# Substitutions in an antibody Fv against a truncated hemoglobin

The target is a group 1 truncated hemoglobin from Actinomycetes.

Target sequence: MGEDTSDYERIGGGEAVRQVVGRFYELVLADPELADYFVGSDLVRLKRHQALLISQVLGGPAEYDGRALGAAHRGMGISSEHFGRVVVHLVAALREARVSEDIIGRVGDVLGGTKTEIVEA

Starting Fv, numbered sequentially along each chain: VH: QVQLVQSGAEVKKPGASVKVSCKASGYTFTEYSIHWVRQAPGQGLEWMGYIFPKRGVAKYHQNFKDRVTMTRDTSISTAYMELSRLRSDDTAVYYCARLLRPKGPGIGFYYWGQGTTVTVSS VL: DIVMSQSPSSLSASVGDRVTITCKSSQSVYDDSLNKNWLAWYQQKPGKSPKLLIYWASSLQSGVPDRFSGSGSGTDFTLTISSLQPEDFATYYCQQAMTALTFGQGTKLEIK

Predicted starting complex, target first:
Amino acid sequence: MGEDTSDYERIGGGEAVRQVVGRFYELVLADPELADYFVGSDLVRLKRHQALLISQVLGGPAEYDGRALGAAHRGMGISSEHFGRVVVHLVAALREARVSEDIIGRVGDVLGGTKTEIVEA
Amino acid sequence: QVQLVQSGAEVKKPGASVKVSCKASGYTFTEYSIHWVRQAPGQGLEWMGYIFPKRGVAKYHQNFKDRVTMTRDTSISTAYMELSRLRSDDTAVYYCARLLRPKGPGIGFYYWGQGTTVTVSS
Amino acid sequence: DIVMSQSPSSLSASVGDRVTITCKSSQSVYDDSLNKNWLAWYQQKPGKSPKLLIYWASSLQSGVPDRFSGSGSGTDFTLTISSLQPEDFATYYCQQAMTALTFGQGTKLEIK
């Protein structure tokens, strides 16, 4: 069996997650199909919830309640199509941070499982 | 080239509703949200919310969510803001506006309609 | 909501003067993920729509004269006009976009 070390620890812990969240956030806000979802939102709260989710997905120490995910994104109106675009941007941010493709694949699998809690409609 | 042209001035009584239009041109209407901002006489600016024209999804500031409806007709590139149960303190100029999108994340309203004066009086 | 407080509320100045207008937010508008402040400045003349001057606290919008500049971070921001021109007499607003969008109450700049 492989080492106990989580994907979170392998990529550099909280500092790496913060870098990834920051870049992901930039990419989403620059995307004309997505940017307006975030206007008027509490961006501090949303970024914090994204960091907790990503940390949890990577096996880090964060505890993230699925109900909190829905509450953080409630009223955004994200479609299934736009959720797919969000995932593309997260993958891009992970690649820019030189996260390995096996870790990126696991992130994608976990996010596919959370789609119903994020997509409204 | 980007233009936002609004409907004309309105005079209403308390309890009525008003619907202001904002016709967009010079860009792909469905790709950008339209925001609504109002300004009472001698007062500052107050953000009311926006509509995302492609899907017709709107987000309202909490102060207005019970009384405001934002809609659009993509066939004529026009957004609408309807405010119901009007009060005298709803007297204001109502603007539609679109965000600037420089390189990186967009901020600030670069494109504005000319404004629509709504007067609510008994 | 984040409250934006401008100072002064009004100001009289002469052509050629250097003018400083301040804006304070009740909470930080600095975004450490972007290394940017969610802060914009507008100019508004009577009967006209607002005009965007500055975004990201210090970035000058295209077509705005370089006598305008913005500075500050976190909760404290400044708009500076280095040498007033006749066309600069207007009301100025700051605006945050860190949360639900709010504007300062305005600073009216009048000719002396």

All structures and effects of sequence changes described here are computed predictions, not measurements.

## Heavy F52->I and heavy G106->L

Heavy F52, in CDR-H2, rests against target D36, while heavy G106, in CDR-H3, makes no lasting contact. The double mutant ranks higher than the start and becomes the running best.

Heavy I52 touches target D36 and Y37, and heavy L106 reaches target L29 and V39. Heavy R101 also gains a salt bridge to target D36. Added nonpolar contact probably helps, although neither substitution can be credited alone.

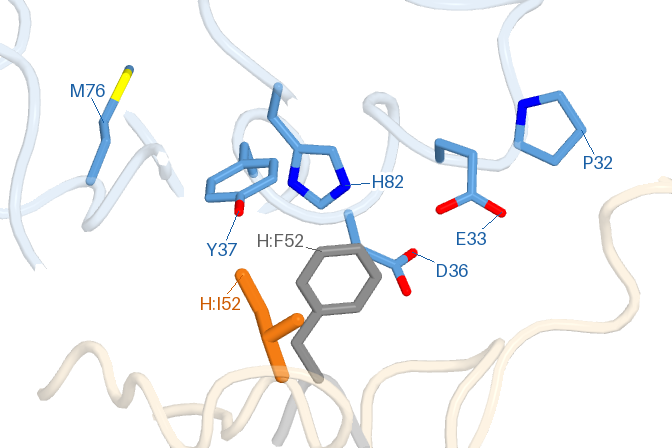
Heavy F52->I near target D36 and Y37, with the old side chain gray, the new one orange and target residues blue. Each close-up shows one of several predicted models, with close polar atoms joined by dashes; only those that persist from model to model count as bonds in the text.

## Heavy E31->S and light S33->D

Heavy E31, in CDR-H1, only grazes target D36. Light S33, in CDR-L1, lies against target G22 and Y25 and hydrogen-bonds to target K47. Predicted binding is essentially unchanged, and the running best stays.

Heavy S31 remains peripheral, while light D33 turns the hydrogen bond into a salt bridge. Neighboring light D32 loses its own bridge to target K47, so one charge pair may simply replace another.

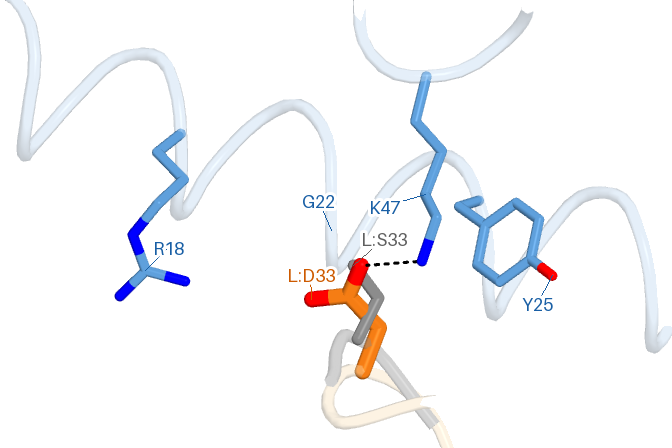
Light S33->D beside target G22, Y25 and K47.

## Heavy Y50->I and light W38->Y

Heavy Y50, in CDR-H2, hydrogen-bonds to the backbone of target D36 and Y37 and covers target V39 and G40. Light W38, in CDR-L1, touches target L43. This mutant ranks lower and is set aside.

Light Y38 still meets target L43, and heavy I50 contacts target D36 and V39, but isoleucine has no hydroxyl to offer the backbone. Heavy S33 and R101 also lose polar interactions with target D36. A weakened polar network is a plausible cause, though the smaller light-chain ring may contribute.

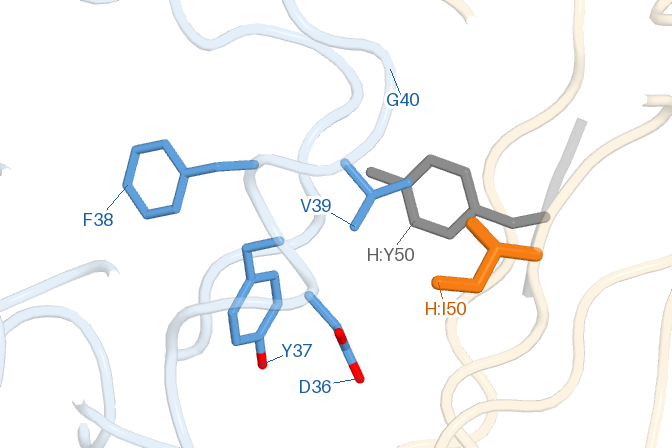
Heavy Y50->I alongside target residues D36 to G40.

## Heavy P105->I and light S33->D

Heavy P105, in CDR-H3, has no stable target contact in the running best, and light S33 meets target G22, Y25 and K47. Predicted binding is improved, and both substitutions are carried forward.

Light D33 again forms a salt bridge with target K47. Heavy I105 finds no steady partner, and light W38 replaces light L34 against target L29. Since the same aspartate brings no net gain alongside heavy E31->S, removing the proline may matter, perhaps by relaxing the loop. The contacts do not settle this.

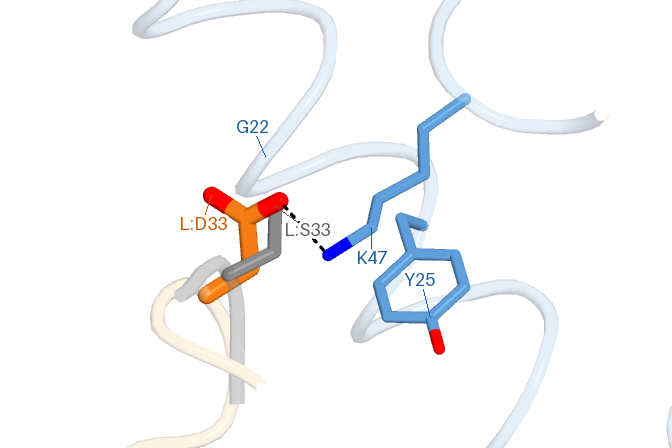
Light S33->D with target G22, Y25 and K47.

## Heavy K54->R and heavy R55->H

In CDR-H2, heavy K54 forms a salt bridge with target E33, while heavy R55 hydrogen-bonds to the backbone of target G77 and touches target S79. The mutant ranks far lower, so neither substitution is kept.

Heavy R54 preserves the bridge. Heavy H55 stays against target S79 but bonds to target Y37 instead, and heavy K59 loses its hydrogen bond to target S41. Histidine's shorter reach and mostly neutral charge may be costly, but these modest changes do not explain so large a drop.

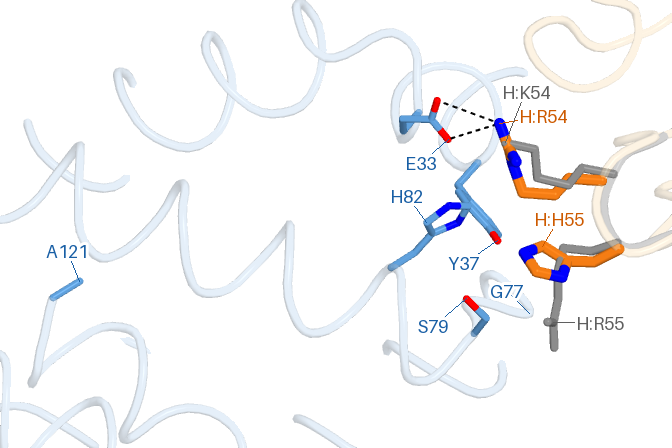
Heavy K54->R and R55->H near target E33, Y37, G77 and S79.

## Heavy L99->I and light L34->F

Heavy L99, in CDR-H3, brushes target V39, and light L34, in CDR-L1, sits against the target helix at Y25 and E26. Predicted binding is greatly reduced, and the running best stands.

The mutant cannot be placed reliably on the target, so its contacts are unknown. Both substitutions preserve hydrophobicity while altering shape, which suggests a poor steric fit at one or both sites.

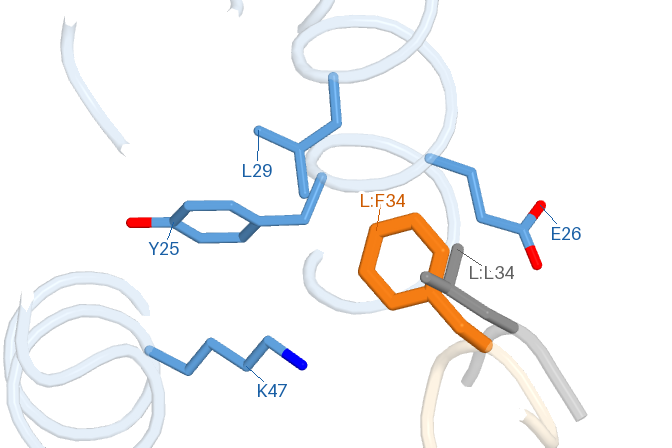
Light L34->F with target Y25, E26, L29 and K47.

## Heavy K103->R and light M98->L

Heavy K103, in CDR-H3, has no persistent contact. Light M98, in CDR-L3, shares a backbone-to-backbone hydrogen bond with target L43. The mutant ranks about level with the running best and is not adopted.

Light L98 keeps that bond and adds packing against target L43 and V44, while heavy R103 remains unengaged. Other contacts are both gained and lost. A bond made through the backbone plausibly explains why this side-chain exchange is tolerated.

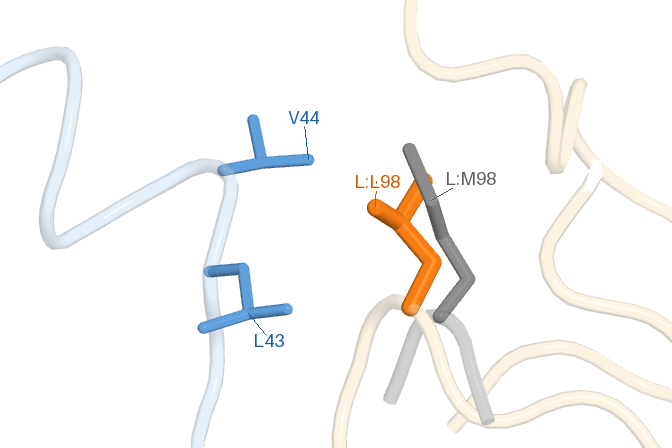
Light M98->L beside target L43 and V44.

## Light D31->T and light L34->I

Light D31, in CDR-L1, touches and hydrogen-bonds to target Y25 and forms a salt bridge with target K47. Light L34 contacts target Y25 and E26. This pair ranks far lower and is discarded.

No dependable arrangement of the complex emerges. Threonine cannot supply aspartate's charge, and isoleucine branches closer to the backbone than leucine, so either could unsettle the loop's fit around target Y25.

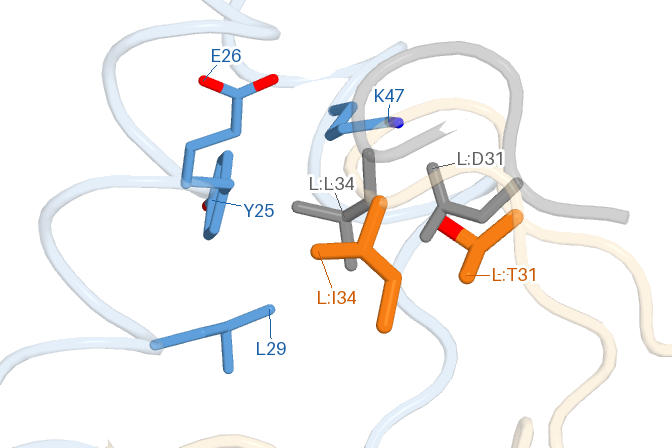
Light D31->T and L34->I with target Y25, E26 and K47.

## Light T99->G

Light T99, in CDR-L3, leans on target D42. With this single substitution, predicted binding is improved, giving a new running best.

Light G99 only skims target G40, S41 and D42. Heavy R55 loses its contacts with target G77 and S79, and heavy K59 its bond to target S41, so the contacts do not explain the gain. Glycine may let the flanking light M98 and A100 make their backbone hydrogen bonds with less strain.

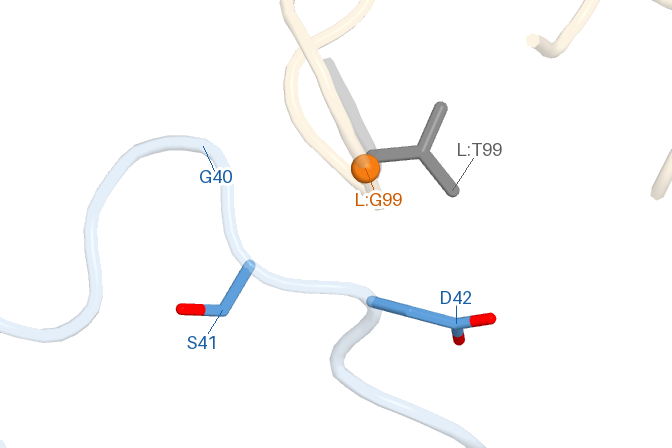
Light T99->G next to target G40, S41 and D42.

## Heavy I52->F and heavy L106->G

Heavy I52 now contacts target D36 and Y37, and heavy L106 rests on target A35. Restoring the starting residues greatly reduces predicted binding, so isoleucine and leucine stay.

Heavy F52 meets target Y37 and H82, heavy G106 has no steady contact, and heavy E31 comes near the like-charged target E33. The aliphatic pair is thus favored in two backgrounds, probably for its packing, although the share of each residue remains unknown.

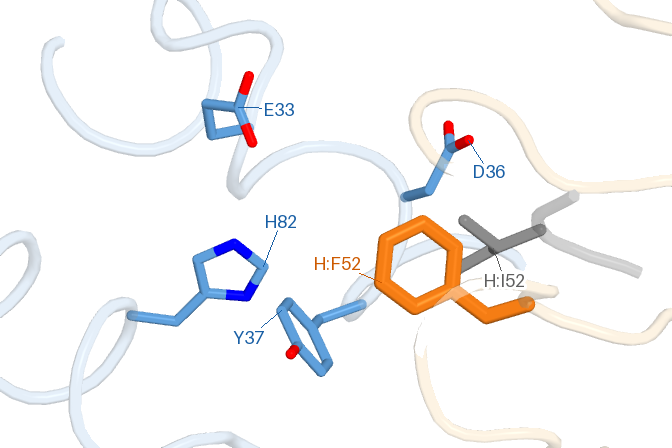
Heavy I52->F among target E33, D36, Y37 and H82.

## Heavy V57->N and heavy P102->V

Heavy V57, in CDR-H2, lies against target Y37, whereas heavy P102, in CDR-H3, has no regular partner. Predicted binding is about the same, and the running best is retained.

Heavy N57 lightly touches target Y37, M76 and G77, and heavy V102 stays unengaged. Heavy K59 gains hydrogen bonds to target S41 and the backbone of target V39, which may offset the lost packing.

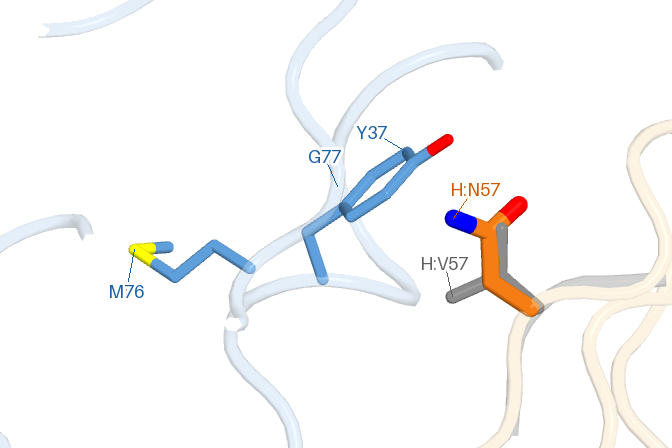
Heavy V57->N near target Y37, M76 and G77.

## Heavy K103->G and heavy I107->V

Neither heavy K103 nor heavy I107, both in CDR-H3, contacts the target consistently. The mutant ranks lower and is dropped.

Heavy G103 just reaches target L29, A30 and P32, and heavy V107 makes no stable contact. The interface offers no clear explanation. A more flexible backbone or reduced internal packing could leave the loop less well organized.

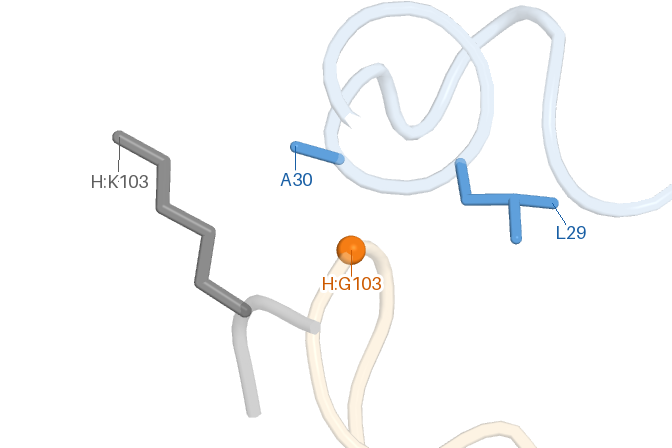
Heavy K103->G near target L29 and A30, with the old binder superimposed on the new pose.

## Heavy Y50->K and light M98->F

Heavy Y50 now lies against target D36 and V39 and hydrogen-bonds to their backbone. Light M98 makes its backbone bond to target L43. Predicted binding is reduced, and neither substitution is carried forward.

Heavy K50 bonds to the backbone of target D36, Y37 and V39 but lacks the ring's packing. Heavy I52 and L106 also lose contact with target D36 and A35, respectively. Light F98 keeps its bond and adds contact with target L43 and V44. Taken with heavy Y50->I, this suggests that tyrosine suits the site by combining packing with hydrogen bonding, though neither mutant isolates it.

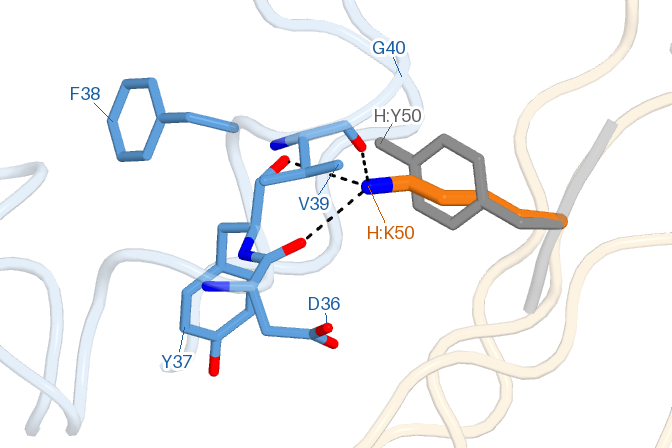
Heavy Y50->K along target D36 to G40, with the old binder superimposed on the new pose.

## Light D33->E and light L34->W

Light D33 touches target G22 and Y25 and pairs with target K47, while light L34 lies on target Y25 and E26. The mutant ranks far lower, leaving the running best in place.

Its position on the target is too uncertain to assign contacts. Every mutant that replaces light L34 behaves this way, suggesting a need for leucine's particular shape. Each carries a second substitution, however, and here the longer glutamate could also misplace the charge.

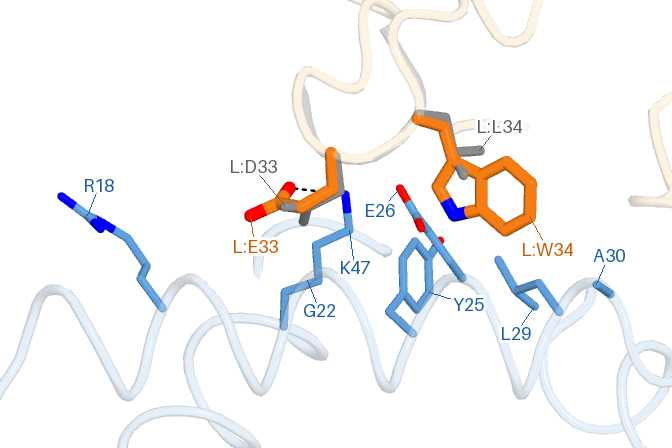
Light D33->E and L34->W with target G22, Y25, E26 and K47.

## The design with heavy F52->I, P105->I and G106->L and light S33->D and T99->G

The overall best carries these five substitutions. It ranks far higher than the start, and its interface is predicted with moderate confidence.

Final sequence: VH: QVQLVQSGAEVKKPGASVKVSCKASGYTFTEYSIHWVRQAPGQGLEWMGYIIPKRGVAKYHQNFKDRVTMTRDTSISTAYMELSRLRSDDTAVYYCARLLRPKGILIGFYYWGQGTTVTVSS VL: DIVMSQSPSSLSASVGDRVTITCKSSQSVYDDDLNKNWLAWYQQKPGKSPKLLIYWASSLQSGVPDRFSGSGSGTDFTLTISSLQPEDFATYYCQQAMGALTFGQGTKLEIK

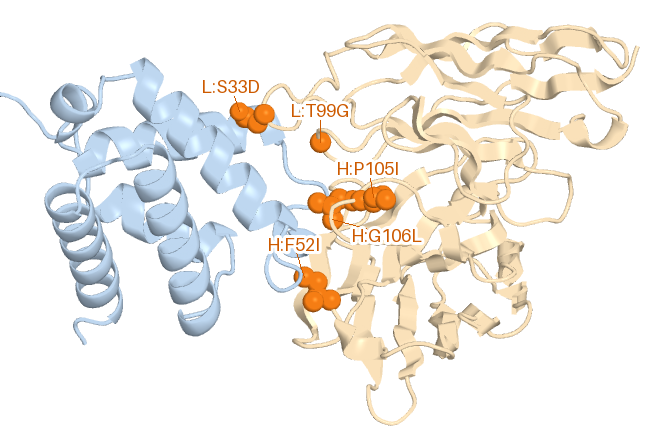
The whole final complex, with the target pale blue, the binder pale orange and side chains that differ from the start as orange spheres.

Around target A35 to V39, the predictions favor tyrosine at heavy 50 for packing and backbone hydrogen bonds, together with the aliphatic pair heavy I52 and L106. Heavy S33 supplies a hydrogen bond to target D36, and heavy K54 a positive charge for target E33.

Around target Y25 and K47, they favor short acidic side chains at light 31 and 33 beside leucine at light 34, with light W38 covering target L29 and L43. Target G40 and L43 are engaged through the backbone of light A100 and M98, and glycine is preferred to threonine between those two binder residues.

The changes to avoid, all judged from paired substitutions, are replacing heavy Y50, reshaping light L34 and its acidic neighbors, exchanging heavy K54 and R55 for arginine and histidine, and trimming CDR-H3 side chains, even those with no steady target contact.